Designing a minibinder against an MtnX-like phosphatase

A phenylalanine beside a row of aliphatic side chains is the most distinctive residue of this site on an MtnX-like HAD-IB family phosphatase from Cyanophyceae. All structures and binding effects here are model predictions, and experiments could show otherwise.

Target sequence: MKPSRVVFCDFDGTITTQDTFISVLEKFAPEVSAKLLPVIFRREITLKEGIRQTLGSISATCYPEIIEYIAEQPVRPGIREFLDFLNHREVPFVVISGGLTDMVEAVLKRQQLINSVTEIYAGEVDVTGKLLQVYSSLESDREFVAKAKAMENYPAQEKVAIGDSVTDINMSLAADLVFARDRLIEYLDTENKSYVRWQNFFDVRDYLAAHWQTTK

Starting binder: QSSSSSSPAAFSRYLLILIKIFLEELDFKEEKGKELTPESLEEIFKKAMKYGKKYFLSTSSSSESSSSLEEKMEEAEKLFEKFYEELKEELEKQ

That phenylalanine is target F41, which forms a nonpolar patch with target L37 and I40. The binder's first helix crosses this patch and reaches target R142 and R183. Its second helix meets target Q18, D182 and E186, and its third also leans on the patch. Each round changes the current lead, initially the starting binder. Residues are the binder's unless marked as the target's.

1. The changes are R to L at position 13 and E to D at position 31, both in the first helix. R13 forms a salt bridge with target E26, while E31 hydrogen-bonds to target N170 near the like-charged target E143. Predicted affinity falls. L13 only grazes the surface, and D31 pairs with target R142. One salt bridge replaces another, so the contacts do not clearly explain the loss.

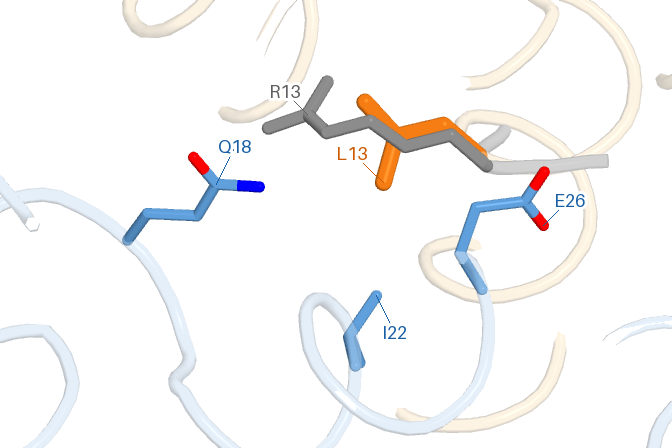
R to L at position 13, with the old side chain gray, the new one orange, and target Q18, I22 and E26 blue. Here and below, any dashes link polar atoms that lie close in one sampled model; the text follows the consensus of the predictions, so the two can differ.

2. This round makes S to Q at position 12, L to K at position 16 and F to R at position 80. S12 hydrogen-bonds to the target P30 backbone, L16 rests against target L25 and S33, and F80 skims the nonpolar patch. The modelled interface deteriorates sharply. K16 takes over the backbone bond, Q12 makes little contact, and R80 makes no lasting contact. Placing a charge against nonpolar target L25 is one plausible cost.

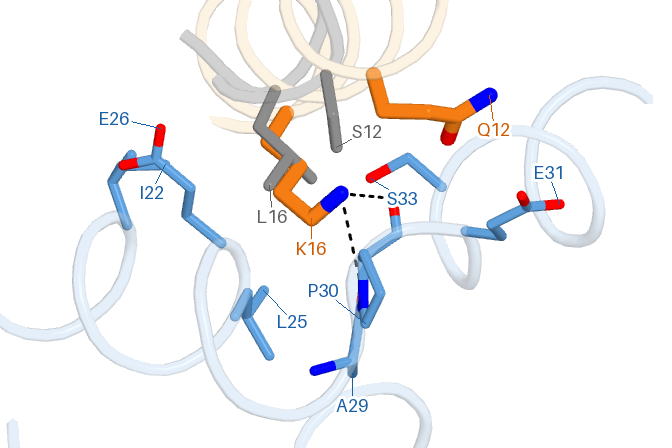
L to K at position 16 and S to Q at position 12, near target L25, E26, P30 and S33.

3. Next come E to M at position 24, K to L at position 47 and F to G at position 83. E24 pairs with target R183, K47 pairs with target E186, and F83 covers target L37 and F41. The ranking is about the same, and the current lead stays. M24 lies against target L47, V166 and T167, binder L47 meets target R183, and G83 hardly reaches the patch. New nonpolar packing may offset the losses.

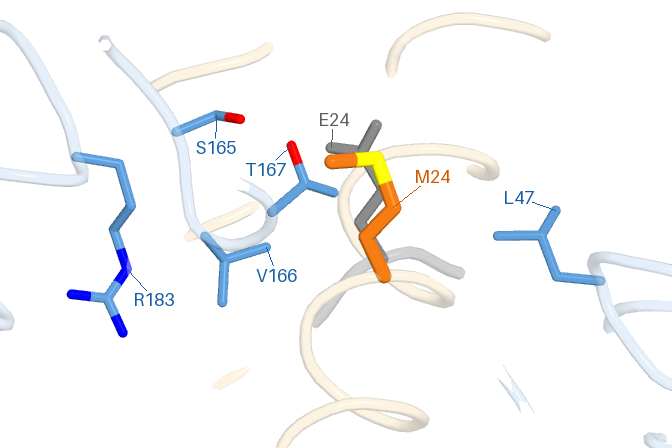
E to M at position 24, with target L47, V166, T167 and R183.

4. The changes are A to S at position 9 and K to R at position 32. A9 brushes target E26, and K32 has no stable partner. Predicted affinity holds roughly level. S9 still brushes target E26, and R32 just reaches target I169 and L173, contacts probably too faint to matter in this design.

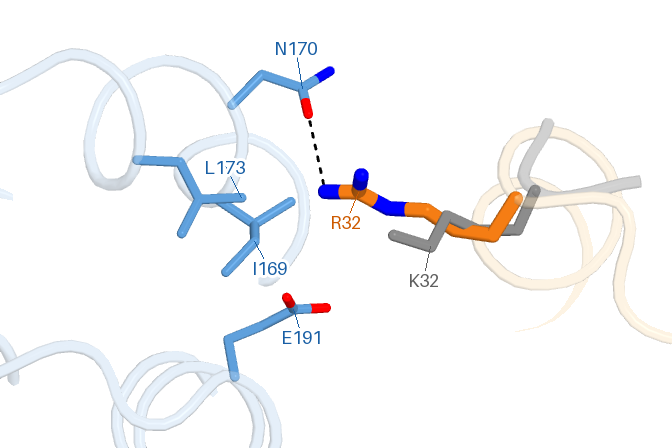
K to R at position 32, with target I169, N170, L173 and E191.

5. Here I to V at position 17 joins F to W at position 28 and K to R at position 50. I17 touches target I22, F28 sits against target V166, I169 and Y187, and K50 pairs with target E186. The design ranks much as before. Each replacement keeps those partners, probably because each preserves the original chemistry.

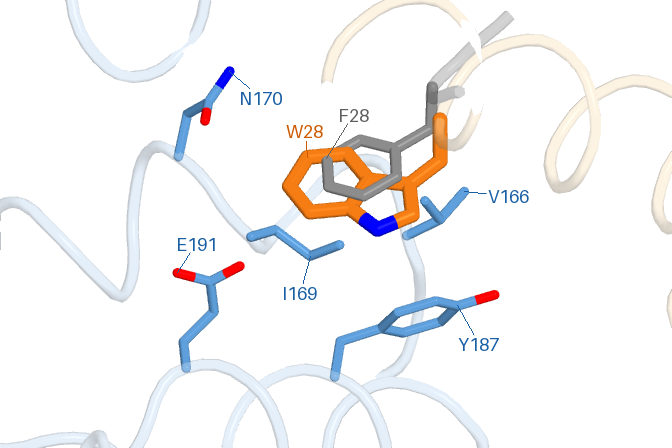
F to W at position 28, with target V166, I169 and Y187.

6. This round combines I to V at position 17, E to S at position 24 and Y to F at position 55. I17 meets target I22, E24 contacts target L47, T167 and R183, and Y55 hydrogen-bonds to the target D19 backbone. Predicted affinity decreases greatly. V17 keeps its partner, S24 loses the salt bridge and most packing, and F55 lies along target T17, Q18 and D19 without the hydrogen bond. Since V17 is tolerated in round 5, the short serine or the missing tyrosine hydroxyl is the likelier cause.

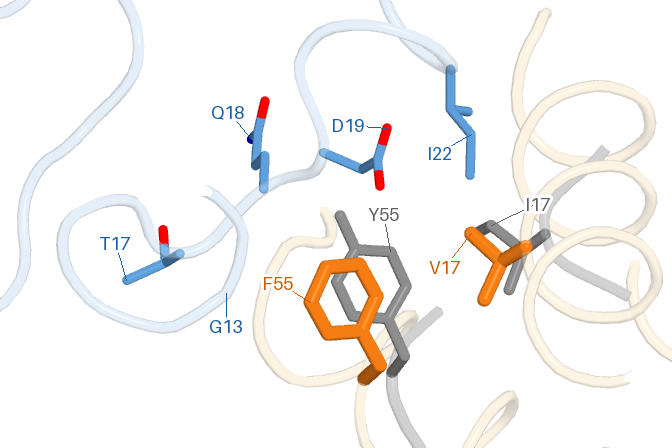
Y to F at position 55 and I to V at position 17, with target T17, Q18, D19 and I22.

7. The changes are E to R at position 25 and Y to A at position 51. E25 pairs with target R183 and hydrogen-bonds to target Y187, while Y51, in the second helix, spans target D182, R183 and E186. The design ranks worse. R25 retains only target Y187, and A51 only target R183. A positive charge near that arginine, the loss of the tyrosine's broad contact, or both may be responsible.

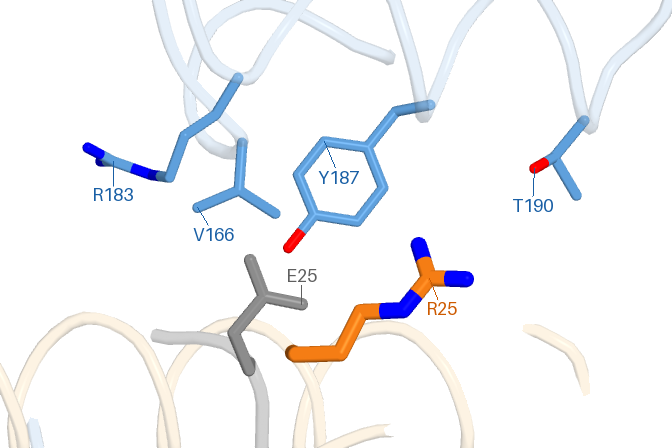
E to R at position 25, with target R183, Y187 and T190.

8. Next are L to M at position 16, D to L at position 27 and F to M at position 83. L16 touches target L25 and S33, D27 pairs with target R142, and F83 covers target L37 and F41. The modelled interface fares about the same. M16 meets target L37, M83 meets target P38 and F41, and L27 settles against target L47, D141 and F144. This packing may compensate for the lost salt bridge.

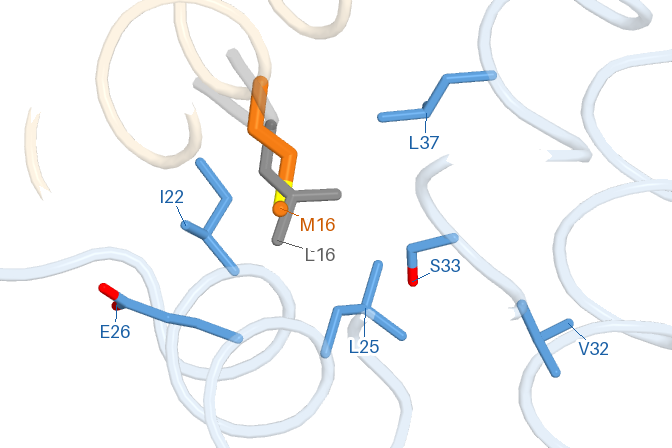
L to M at position 16, with target I22, L25, S33 and L37.

9. This round makes E to Y at position 25 and L to D at position 36. E25 engages target R183 and Y187, and L36, in a loop, grazes target R43. Predicted affinity is essentially unchanged, so the starting binder remains the current lead. Y25 rests on both of the glutamate's partners, and D36 forms a salt bridge with target R43, perhaps balancing the one given up.

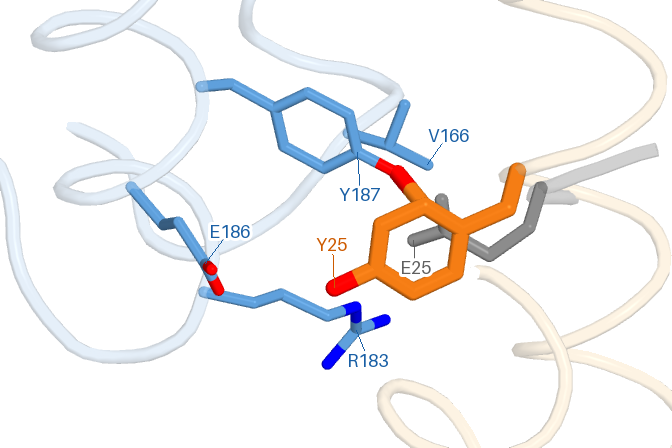
E to Y at position 25, with target R183, E186 and Y187.

10. The changes are S to L at position 12, F to A at position 28 and F to M at position 83. S12 bonds to the target P30 backbone, F28 contacts target V166, I169 and Y187, and F83 covers target L37 and F41. Predicted affinity rises, and this becomes the current lead. L12 lies against target P30 and A34, A28 keeps target V166, and M83 meets target P38 and F41. Nearby, L23 gains target F41, while L26 and D27 engage target R43. Added nonpolar contact and a resettled first helix may explain the gain, though no change is isolated.

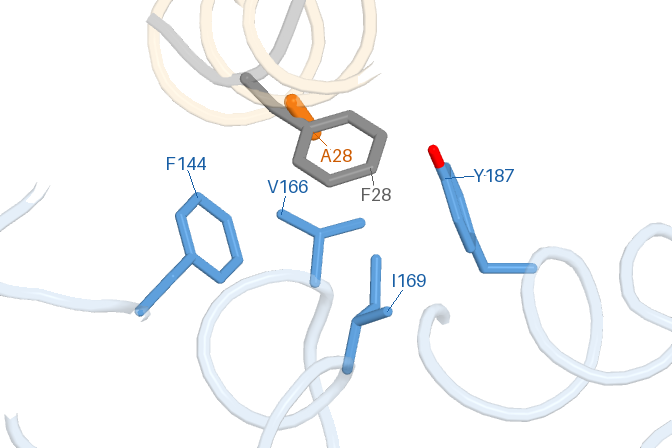
F to A at position 28, with target F144, V166, I169 and Y187.

11. Here L to I at position 16 accompanies K to R at position 32. In the current lead, L16 touches target I22 and L37, and K32 touches target Y187. The modelled interface improves, and both changes are carried forward. Those contacts persist, and R32 adds a hydrogen bond to target N170. That bond, absent in round 4, may help in this new setting, although isoleucine's shape could also contribute.

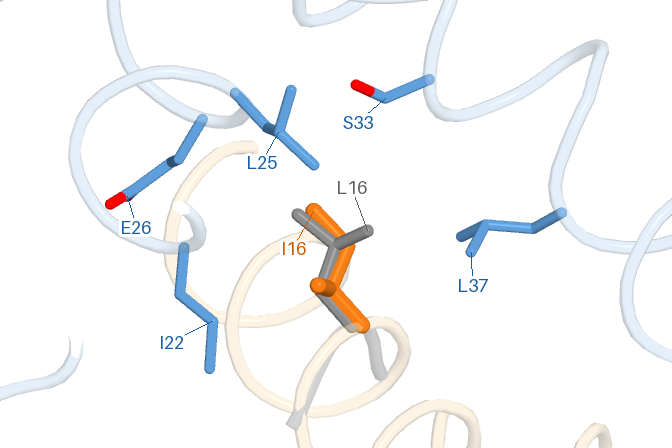
L to I at position 16, with target I22, L25, S33 and L37.

12. This round makes L to A at position 15, I to Y at position 21 and D to Q at position 27. L15 touches target L37, I21 touches target R183, and D27 bridges target R43 and R142. Predicted affinity decreases. A15 loses contact, Y21 stays on target R183, and Q27 trades both salt bridges for packing and a backbone hydrogen bond at target R142. Removing D27 is tolerated in round 8, so lost packing at position 15 may matter alongside the charge.

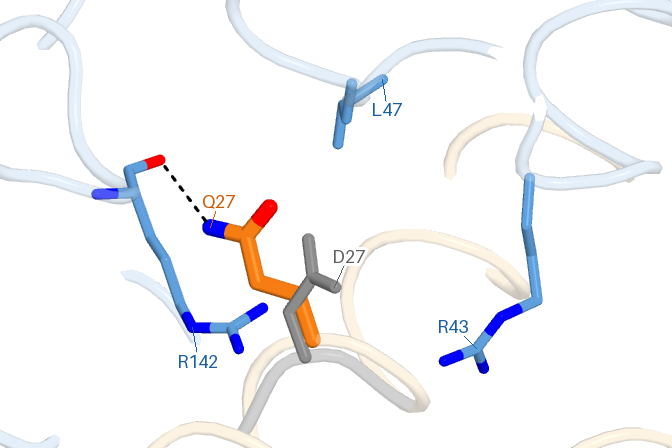
D to Q at position 27, with target R43, L47 and R142.

13. The changes are L to I at position 12 and E to F at position 30. L12 contacts target P30 and A34, and E30 pairs with target R43 and R142. The design ranks far worse. I12 keeps only target P30, F30 leans on target R142, and L15, I19 and L23 each lose some contact with the nonpolar patch. Both the missing salt bridges and the looser packing are plausible causes.

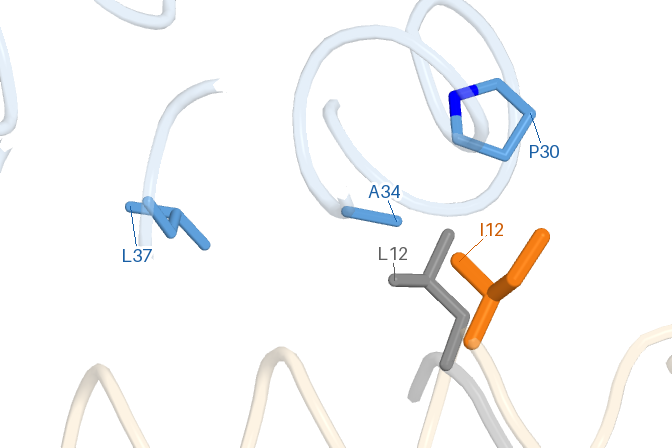
L to I at position 12, with target P30, A34 and L37.

14. Next come I to V at position 19 and E to D at position 31. I19 sits on target L37 and F41, and E31 bonds to target N170. The ranking hardly moves, and neither change is kept. V19 holds the same partners, D31 pairs with target R142, and R32 pairs with target E191. Packing lost by L23 and M83 may cancel these gains.

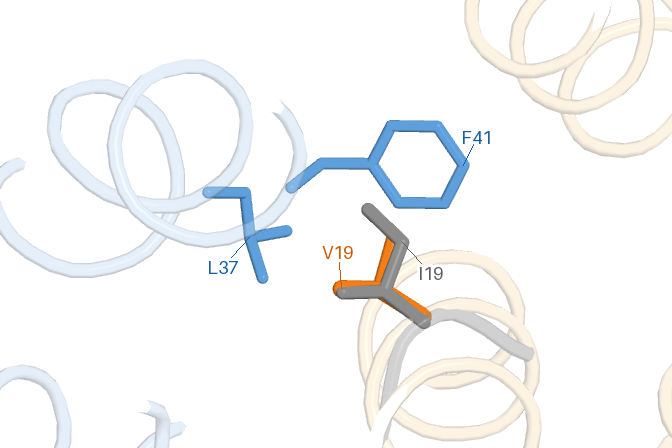
I to V at position 19, with target L37 and F41.

15. This round makes A to S at position 9 and R to L at position 13. A9 skims target E26, while R13 pairs with it and also contacts target Q18 and I22. Predicted affinity stays about level, and the current lead stands. S9 remains peripheral. L13 rests against target I22 and E26 more fully than in round 1, which may make up for the lost polar bonds.

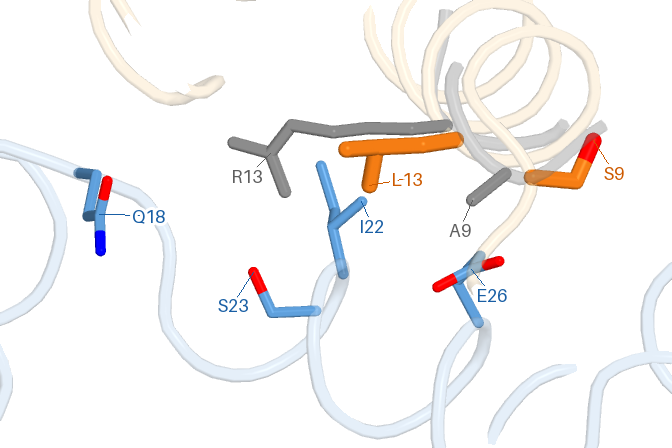
R to L at position 13 and A to S at position 9, with target Q18, I22 and E26.

The best design comes from round 11 and ranks far better than the start. It carries the new residues L12, I16, A28, R32 and M83.

Final binder: QSSSSSSPAAFLRYLIILIKIFLEELDAKEERGKELTPESLEEIFKKAMKYGKKYFLSTSSSSESSSSLEEKMEEAEKLFEKMYEELKEELEKQ

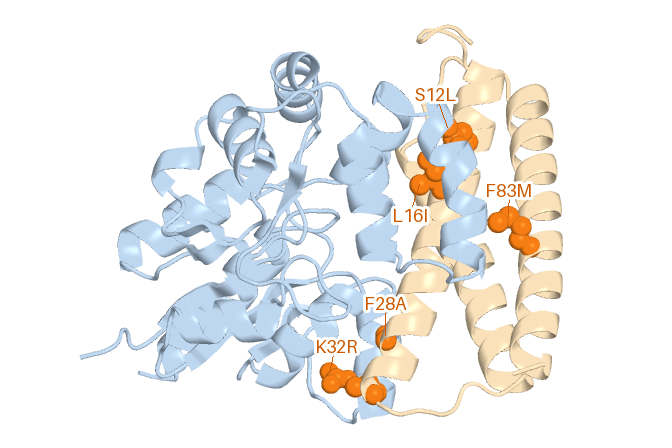
The final complex, with the target pale blue, the binder pale orange, and side chains that differ from the start as orange spheres.

The predictions favor nonpolar side chains along the target surface from I22 through P30 and L37 to F41. Positions 12, 15, 16, 17, 19, 22 and 23 of the first helix supply them, backed by 80, 83 and 87 of the third. Alanine suffices at 28, and arginine at 32 can reach target N170. The gains come in groups, so none belongs securely to one change.

Around this core, the favored design matches the target's charges. D27 and E30 face target R43 and R142, E24 and E25 face target R183, and lysines at 20, 47, 50 and 54 meet the target's acidic residues. Tyrosines at 51 and 55 provide both packing and hydrogen bonds.

The models often tolerate losing a salt bridge when new packing replaces it. They disfavor combinations that put positive charge at 16 or 25, shrink 15, 24 or 51 to very small side chains, remove the hydroxyl at 55, or pair isoleucine at 12 with phenylalanine at 30.